User: The target is a bacterial Ig-like domain-containing protein from Archangium.

Target sequence: MLWLTACGVPLVGEADLKTDQQTYAPGSKVKLLLRNDSLQLLGYNLCMSSLQRDEGGTWTVVPPPGRQLCAAIQYNIWPGESGESLRPLPETLPEGTYRYVTNVDWNGEHQEVASNAFSVAHAE

Starting binder sequence: NNQTYSFAAFSNKARKMIKEIIKLFPKMSYEDKKSFLEDLSIIQNMSDKEQEIKLKALLLEYKAKYGQ

Here is the predicted structure of the unmutated complex.
Amino acid sequence: MLWLTACGVPLVGEADLKTDQQTYAPGSKVKLLLRNDSLQLLGYNLCMSSLQRDEGGTWTVVPPPGRQLCAAIQYNIWPGESGESLRPLPETLPEGTYRYVTNVDWNGEHQEVASNAFSVAHAE
Amino acid sequence: NNQTYSFAAFSNKARKMIKEIIKLFPKMSYEDKKSFLEDLSIIQNMSDKEQEIKLKALLLEYKAKYGQ
């Protein structure tokens, strides 16, 4: 595939998703921060983000604890802007390493963006 | 036209001016923000010197319009 840029792929990694802390207790709220580091209008909906657990080097989706209703809406952020969302962790979440994954949109091109890994640990 | 591009297409001085214009975005109209991003799709293909000349002109224009 020689003429790829071609393939309009180029801006991978121009969205930055982070959590506000590195460690959380089960049942606490994670603030997700999505920054648009691209030069394009970025579409997102962090309500639709997926919690994943690291299980021996493989990320496994953690099902939501009940019905989770998200508006079928795309929010947009300009270059240099950020979006935020609070995501509650299940109260019975096992200790371990977790991340969030969301889809972002640049003019109809969709990409997955993963957050930093973070720890879930029970308070003693 | 595929408008997907990144900061890598621009010289260091050009990137600085782009970031200064982006700082004005909260004050800028929707149309001016869109027009600026369209201008970048053209400017990215210019030489470093021409990029800097064009962006300096745009920065001065937007500062005059929105920098008050």

Reply: All structures and effects described here are computed, not measured, and come from evaluating the interface of each predicted complex.

User: What does K33F do to the binder?

Reply: K33F is predicted to weaken binding greatly. In the starting design, K33 on helix 2 lies against target W78, whereas the variant cannot be placed reliably on the target. A rigid phenyl ring may be a poor substitute for a flexible, charged chain beside that tryptophan. The starting design remains the parent sequence.

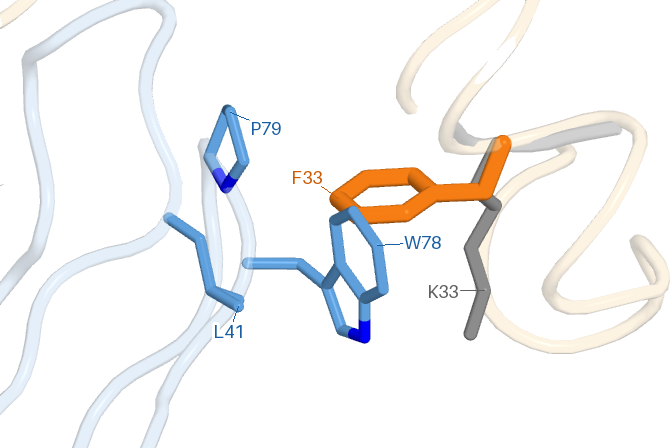
K33F is overlaid on the parent's pose near target L41, W78 and P79, with the old side chain gray, the new one orange and target residues blue. Throughout, dashed lines are the polar contacts of just the one model drawn; some don't hold up in repeat predictions, and the text doesn't count them.

User: What about S6N?

Reply: Predicted affinity decreases with S6N, so serine stays. S6, in the binder's N-terminal loop, rests against target L11. With asparagine there is no dependable binding arrangement, which leaves the cause unclear.

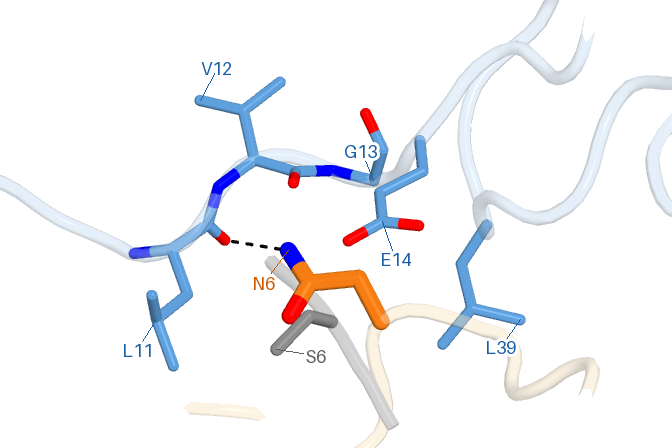
S6N is shown with target L11, V12, G13, E14 and L39.

User: How does F7W fare?

Reply: F7W is predicted to strengthen binding. Tryptophan keeps the contact that F7 makes from the loop to target L39 and adds a hydrogen bond to the backbone of target D37. Its ring NH, a donor that phenylalanine lacks, plausibly explains the gain, although the binder also shifts position. This variant becomes the parent sequence.

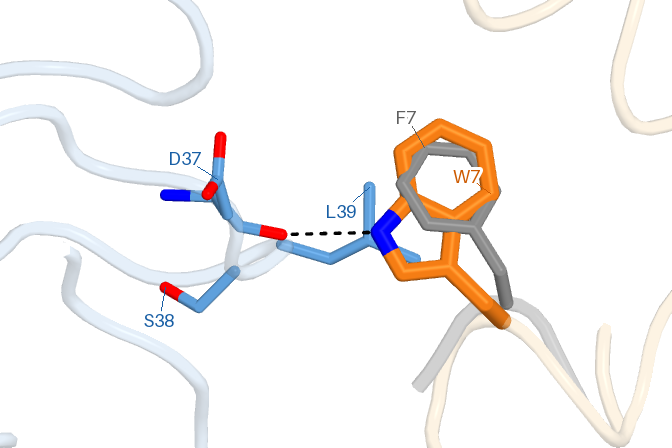
F7W appears beside target D37, S38 and L39, with the old binder overlaid on the new pose.

User: And F25V?

Reply: F25V leaves predicted affinity about the same. F25 on helix 1 covers target W78 and P79. The smaller valine meets target E81 instead, and binder K33 gains a salt bridge to that glutamate, perhaps offsetting the lost aromatic packing. The parent sequence keeps F25.

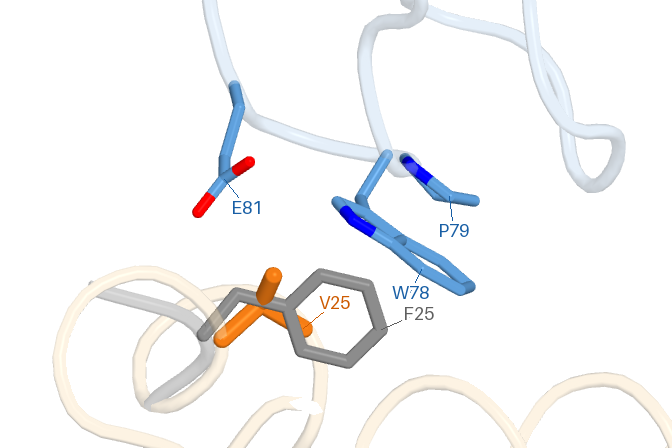
F25V appears beside target W78, P79 and E81, with the old binder overlaid on the new pose.

User: What happens with P26Y?

Reply: The modelled interface is essentially unchanged by P26Y, which is not kept. P26 on helix 1 only grazes target E81, and tyrosine finds no consistent partner, so the position seems peripheral.

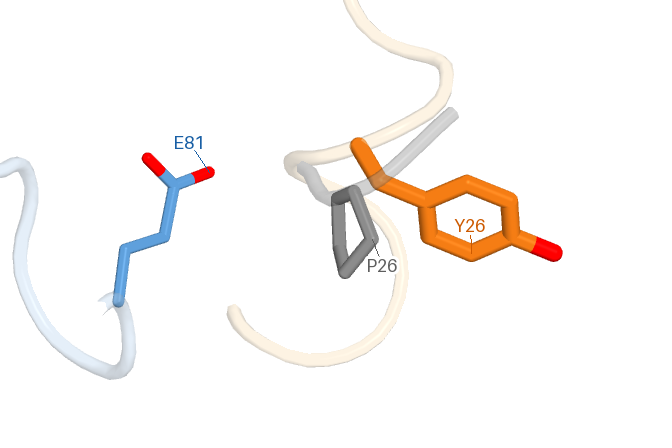
P26Y is shown with target E81.

User: What is the effect of K33M?

Reply: K33M is predicted to destabilize the complex severely. Lysine leans on target W78, but with methionine no reliable docking emerges. Since methionine is also long and flexible, the missing positive charge may be what matters, possibly through attraction to the tryptophan ring. K33 stays.

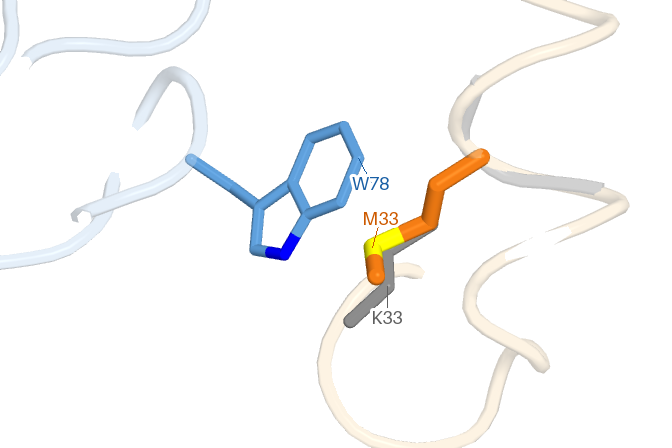
K33M is overlaid on the parent's pose beside target W78.

User: How about N1D?

Reply: N1D makes little difference to predicted binding. The binder's first residue just brushes target W3, and aspartate holds no lasting contact. The binder shifts, with no net benefit, and the mutation is left out.

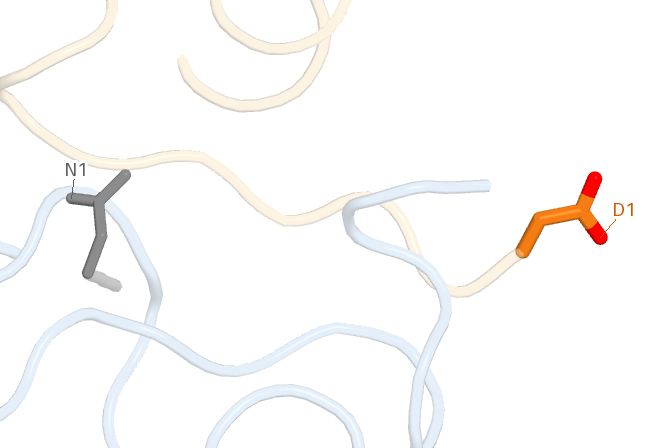
N1D is shown with the old binder overlaid on the new pose and no target residue near enough to draw.

User: What does K33A do?

Reply: Predicted affinity decreases sharply with K33A. Alanine removes most of the side chain that meets target W78, and the binder has no trustworthy placement. Aromatic, long and small nonpolar replacements all share this result, suggesting a need for lysine's charge, perhaps together with its reach. The parent sequence is unchanged.

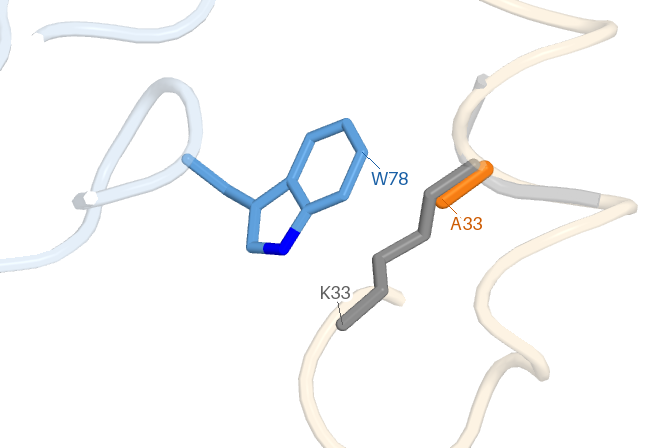
K33A is overlaid on the parent's pose next to target W78.

User: And L40M?

Reply: The L40M variant is predicted to bind more weakly. L40 on helix 2 sits against target L39, which methionine hardly touches. Binder S6 picks up a contact with target P10, but that apparently cannot make up for the fit of the branched leucine, so L40 is retained.

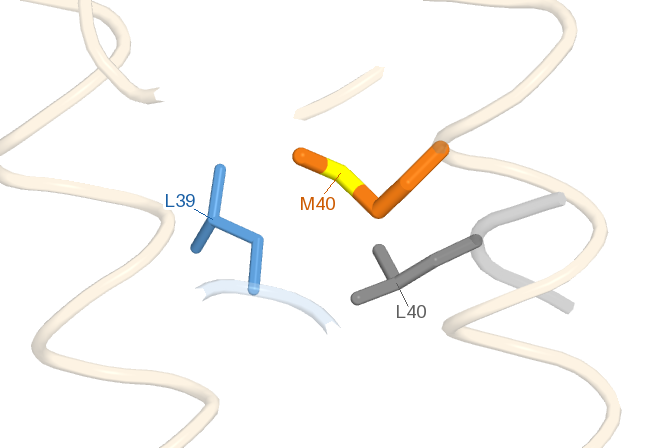
L40M is shown with target L39.

User: What comes of Y5I?

Reply: The modelled interface improves with Y5I. In the current parent sequence, Y5 only skims target G8 and P10. Isoleucine settles against target L39, and its backbone forms a hydrogen bond with target Q40. A compact hydrophobic side chain probably lets the loop lie closer to this patch. The parent sequence now carries Y5I+F7W.

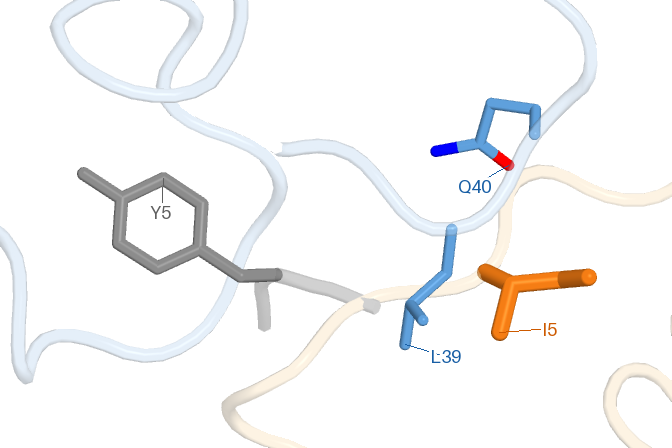
Y5I appears beside target L39 and Q40, with the old binder overlaid on the new pose.

User: What about I5W at that same position?

Reply: I5W is predicted to weaken binding substantially. Tryptophan touches target Q40 but loses both the backbone hydrogen bond to it and the packing against target L39, and the binder moves. As with tyrosine, a large ring seems to suit this spot poorly. I5 stays.

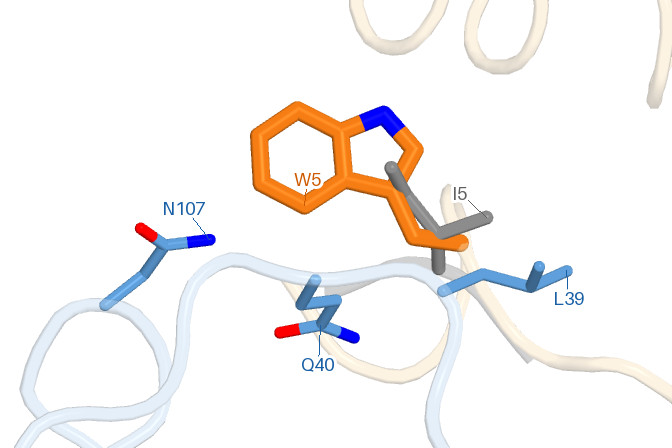
I5W is shown with target L39, Q40 and N107.

User: How does T4L compare?

Reply: The T4L variant is predicted to bind more tightly. Threonine in the binder's loop contacts target V9, whereas leucine reaches target L11, Q40, W106, N107 and E109. The larger nonpolar side chain likely buries surface against the leucine and tryptophan and along the carbon portions of their polar neighbors. T4L+Y5I+F7W becomes the parent sequence.

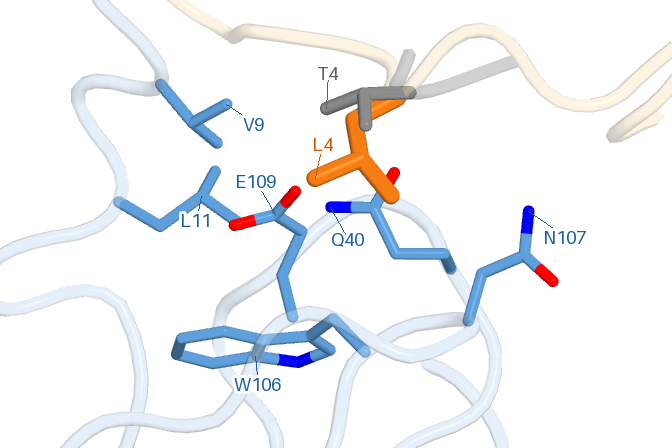
T4L is shown with target V9, L11, Q40, W106, N107 and E109.

User: And L4K?

Reply: With L4K, the modelled interface deteriorates. Leucine's broad packing gives way to glancing contacts with target Q40 and E109, and binder W7 loses a contact it makes with target E14 in the parent sequence. Despite the nearby negative charge of E109, the site appears to prefer hydrophobic bulk to a positive charge. L4 is kept.

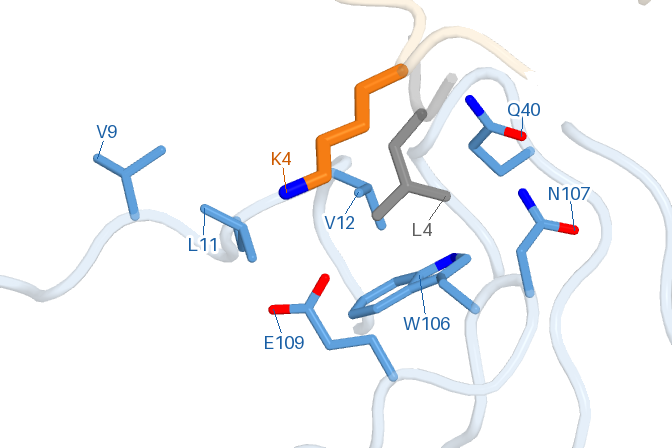
L4K is shown with target V9, L11, V12, Q40, W106, N107 and E109.

User: What does L40I change?

Reply: Predicted affinity holds roughly steady with L40I. Isoleucine meets target L39 just as leucine does, so either branched hydrophobic residue seems to serve. The parent sequence retains leucine.

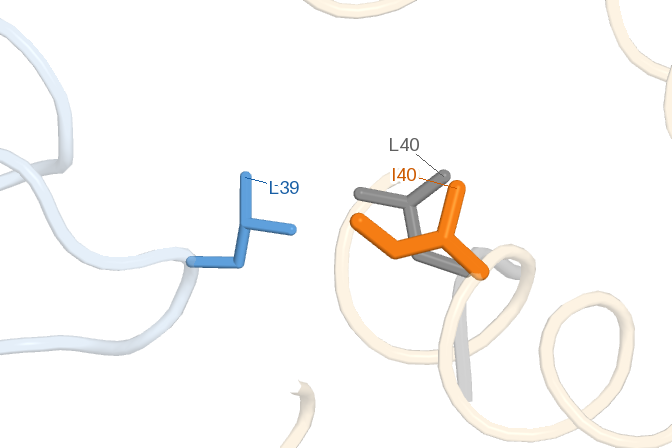
L40I is shown with target L39.

User: What happens with L37Y?

Reply: L37Y is predicted to destabilize the complex markedly. From helix 2, L37 spans target Q40, W78 and P79. Tyrosine keeps the Q40 contact, adds target L39 and forms a hydrogen bond with target N107, but it leaves W78 and P79. Packing on that pair appears to be worth more than the new interactions, and L37 stays.

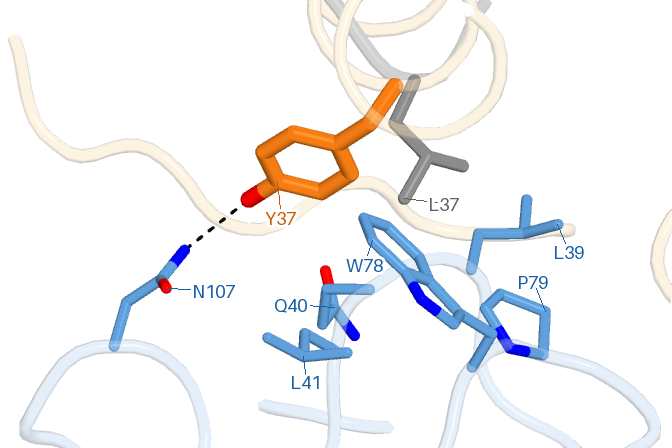
L37Y is shown with target L39, Q40, L41, W78, P79 and N107.

User: How about I5P?

Reply: Predicted affinity decreases with I5P. Proline preserves the contact with target L39 and the backbone hydrogen bond to target Q40, and it also rests against Q40, so its own contacts do not explain the drop. Neighboring binder L4 loses touch with target E109, however, hinting that proline's rigidity reshapes the loop. The mutation is dropped.

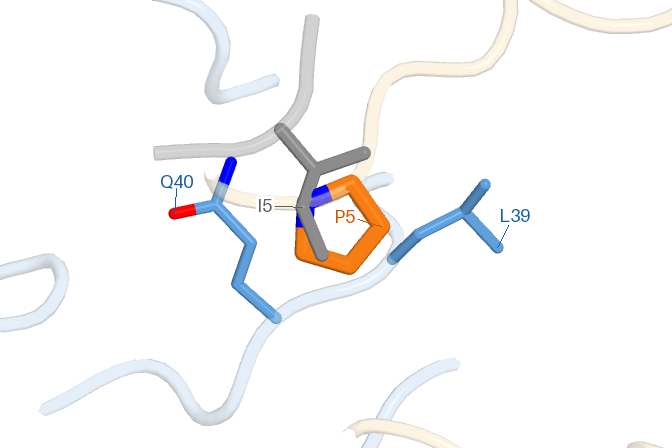
I5P is shown with target L39 and Q40.

User: What is the result of I22M?

Reply: I22M is predicted to weaken binding. Both side chains reach target P79 from helix 1, but in the variant, binder L40 no longer meets target L39. Branched isoleucine may help seat the helices so that both contacts can form. The parent sequence keeps I22.

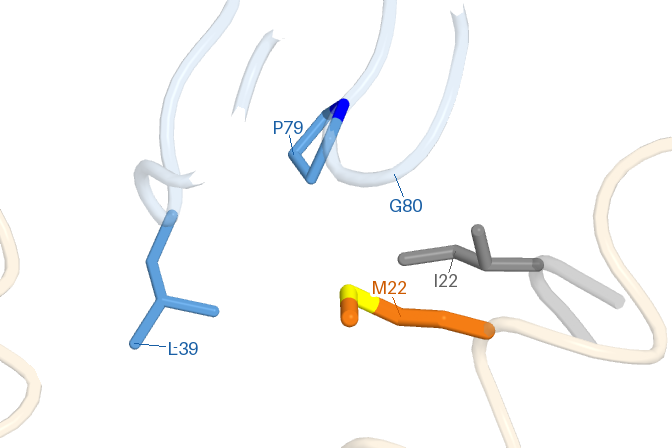
I22M is shown with target L39, P79 and G80.

User: And S6T?

Reply: S6T has no appreciable effect on predicted binding. In this parent sequence, S6 has only a marginal contact with target L39. Threonine, with its extra methyl group, lies against target L11, but the contact brings no evident advantage and the mutation is not carried forward.

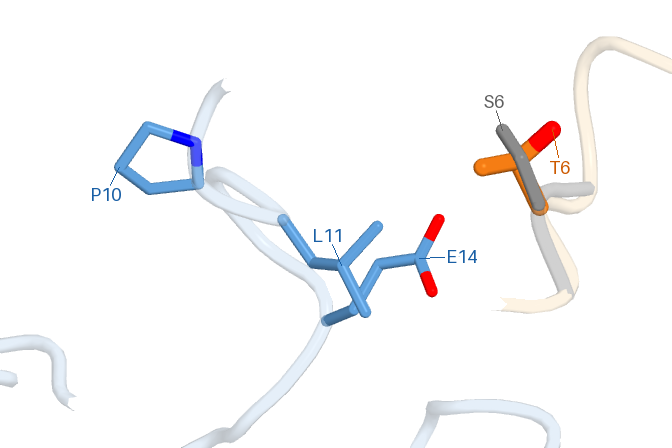
S6T is shown with target P10, L11 and E14.

User: What does L40E do?

Reply: The L40E variant is predicted to bind more weakly, so L40 remains. Glutamate still lies against target L39, and the contacts alone do not account for the loss. A likely cost is placing a carboxylate, which favors water, next to a nonpolar side chain.

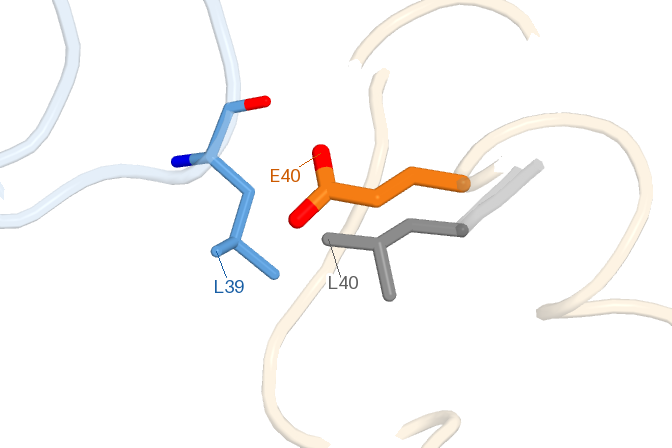
L40E is shown with target L39.

User: Which variant ranks highest overall?

Reply: T4L+Y5I+F7W ranks highest. It is predicted to bind far more tightly than the starting design, and its interface is modelled with confidence.

Its sequence is: NNQLISWAAFSNKARKMIKEIIKLFPKMSYEDKKSFLEDLSIIQNMSDKEQEIKLKALLLEYKAKYGQ

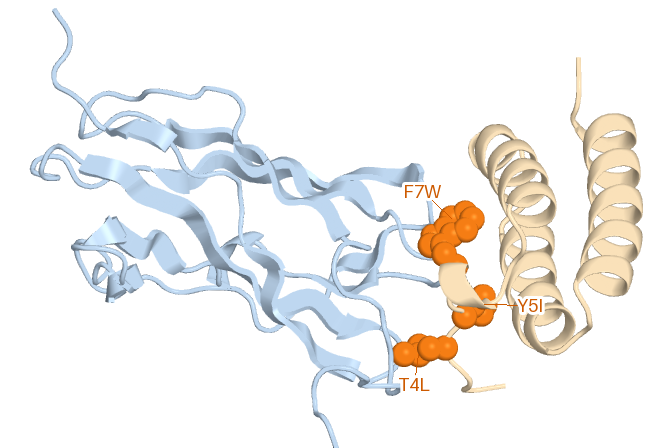
The whole final complex is shown with the target pale blue, the binder pale orange and the side chains of T4L+Y5I+F7W as orange spheres.

User: What does this target want from a binder?

Reply: The predictions favor largely hydrophobic packing on two target loop patches, one around L39 and Q40 and the other at W78 and P79, supported by hydrogen bonds involving the backbone.

In the binder's N-terminal loop, they favor leucine at position 4, reaching toward target L11 and W106, and isoleucine at position 5, which meets target L39 while its backbone bonds to target Q40. At position 7 they favor tryptophan, which contacts target E14 and L39 and bonds to the backbone of target D37. Binder F10 also covers target L39, though no variant tests it.

On the binder's helices, they favor I22 against target P79, K33 against target W78, L37 across both, and a branched hydrophobic residue, leucine or isoleucine, at position 40 against target L39. Binder F25 and Y30 also flank target W78, with F25 tolerating valine and Y30 untested. Binder positions 1 and 26 appear to contribute little.

The changes most strongly disfavored in the binder are nonpolar replacements for K33, tryptophan at position 5 and tyrosine at position 37. The predictions also argue against lysine at 4, proline at 5, asparagine at 6, methionine at 22 or 40, and glutamate at 40.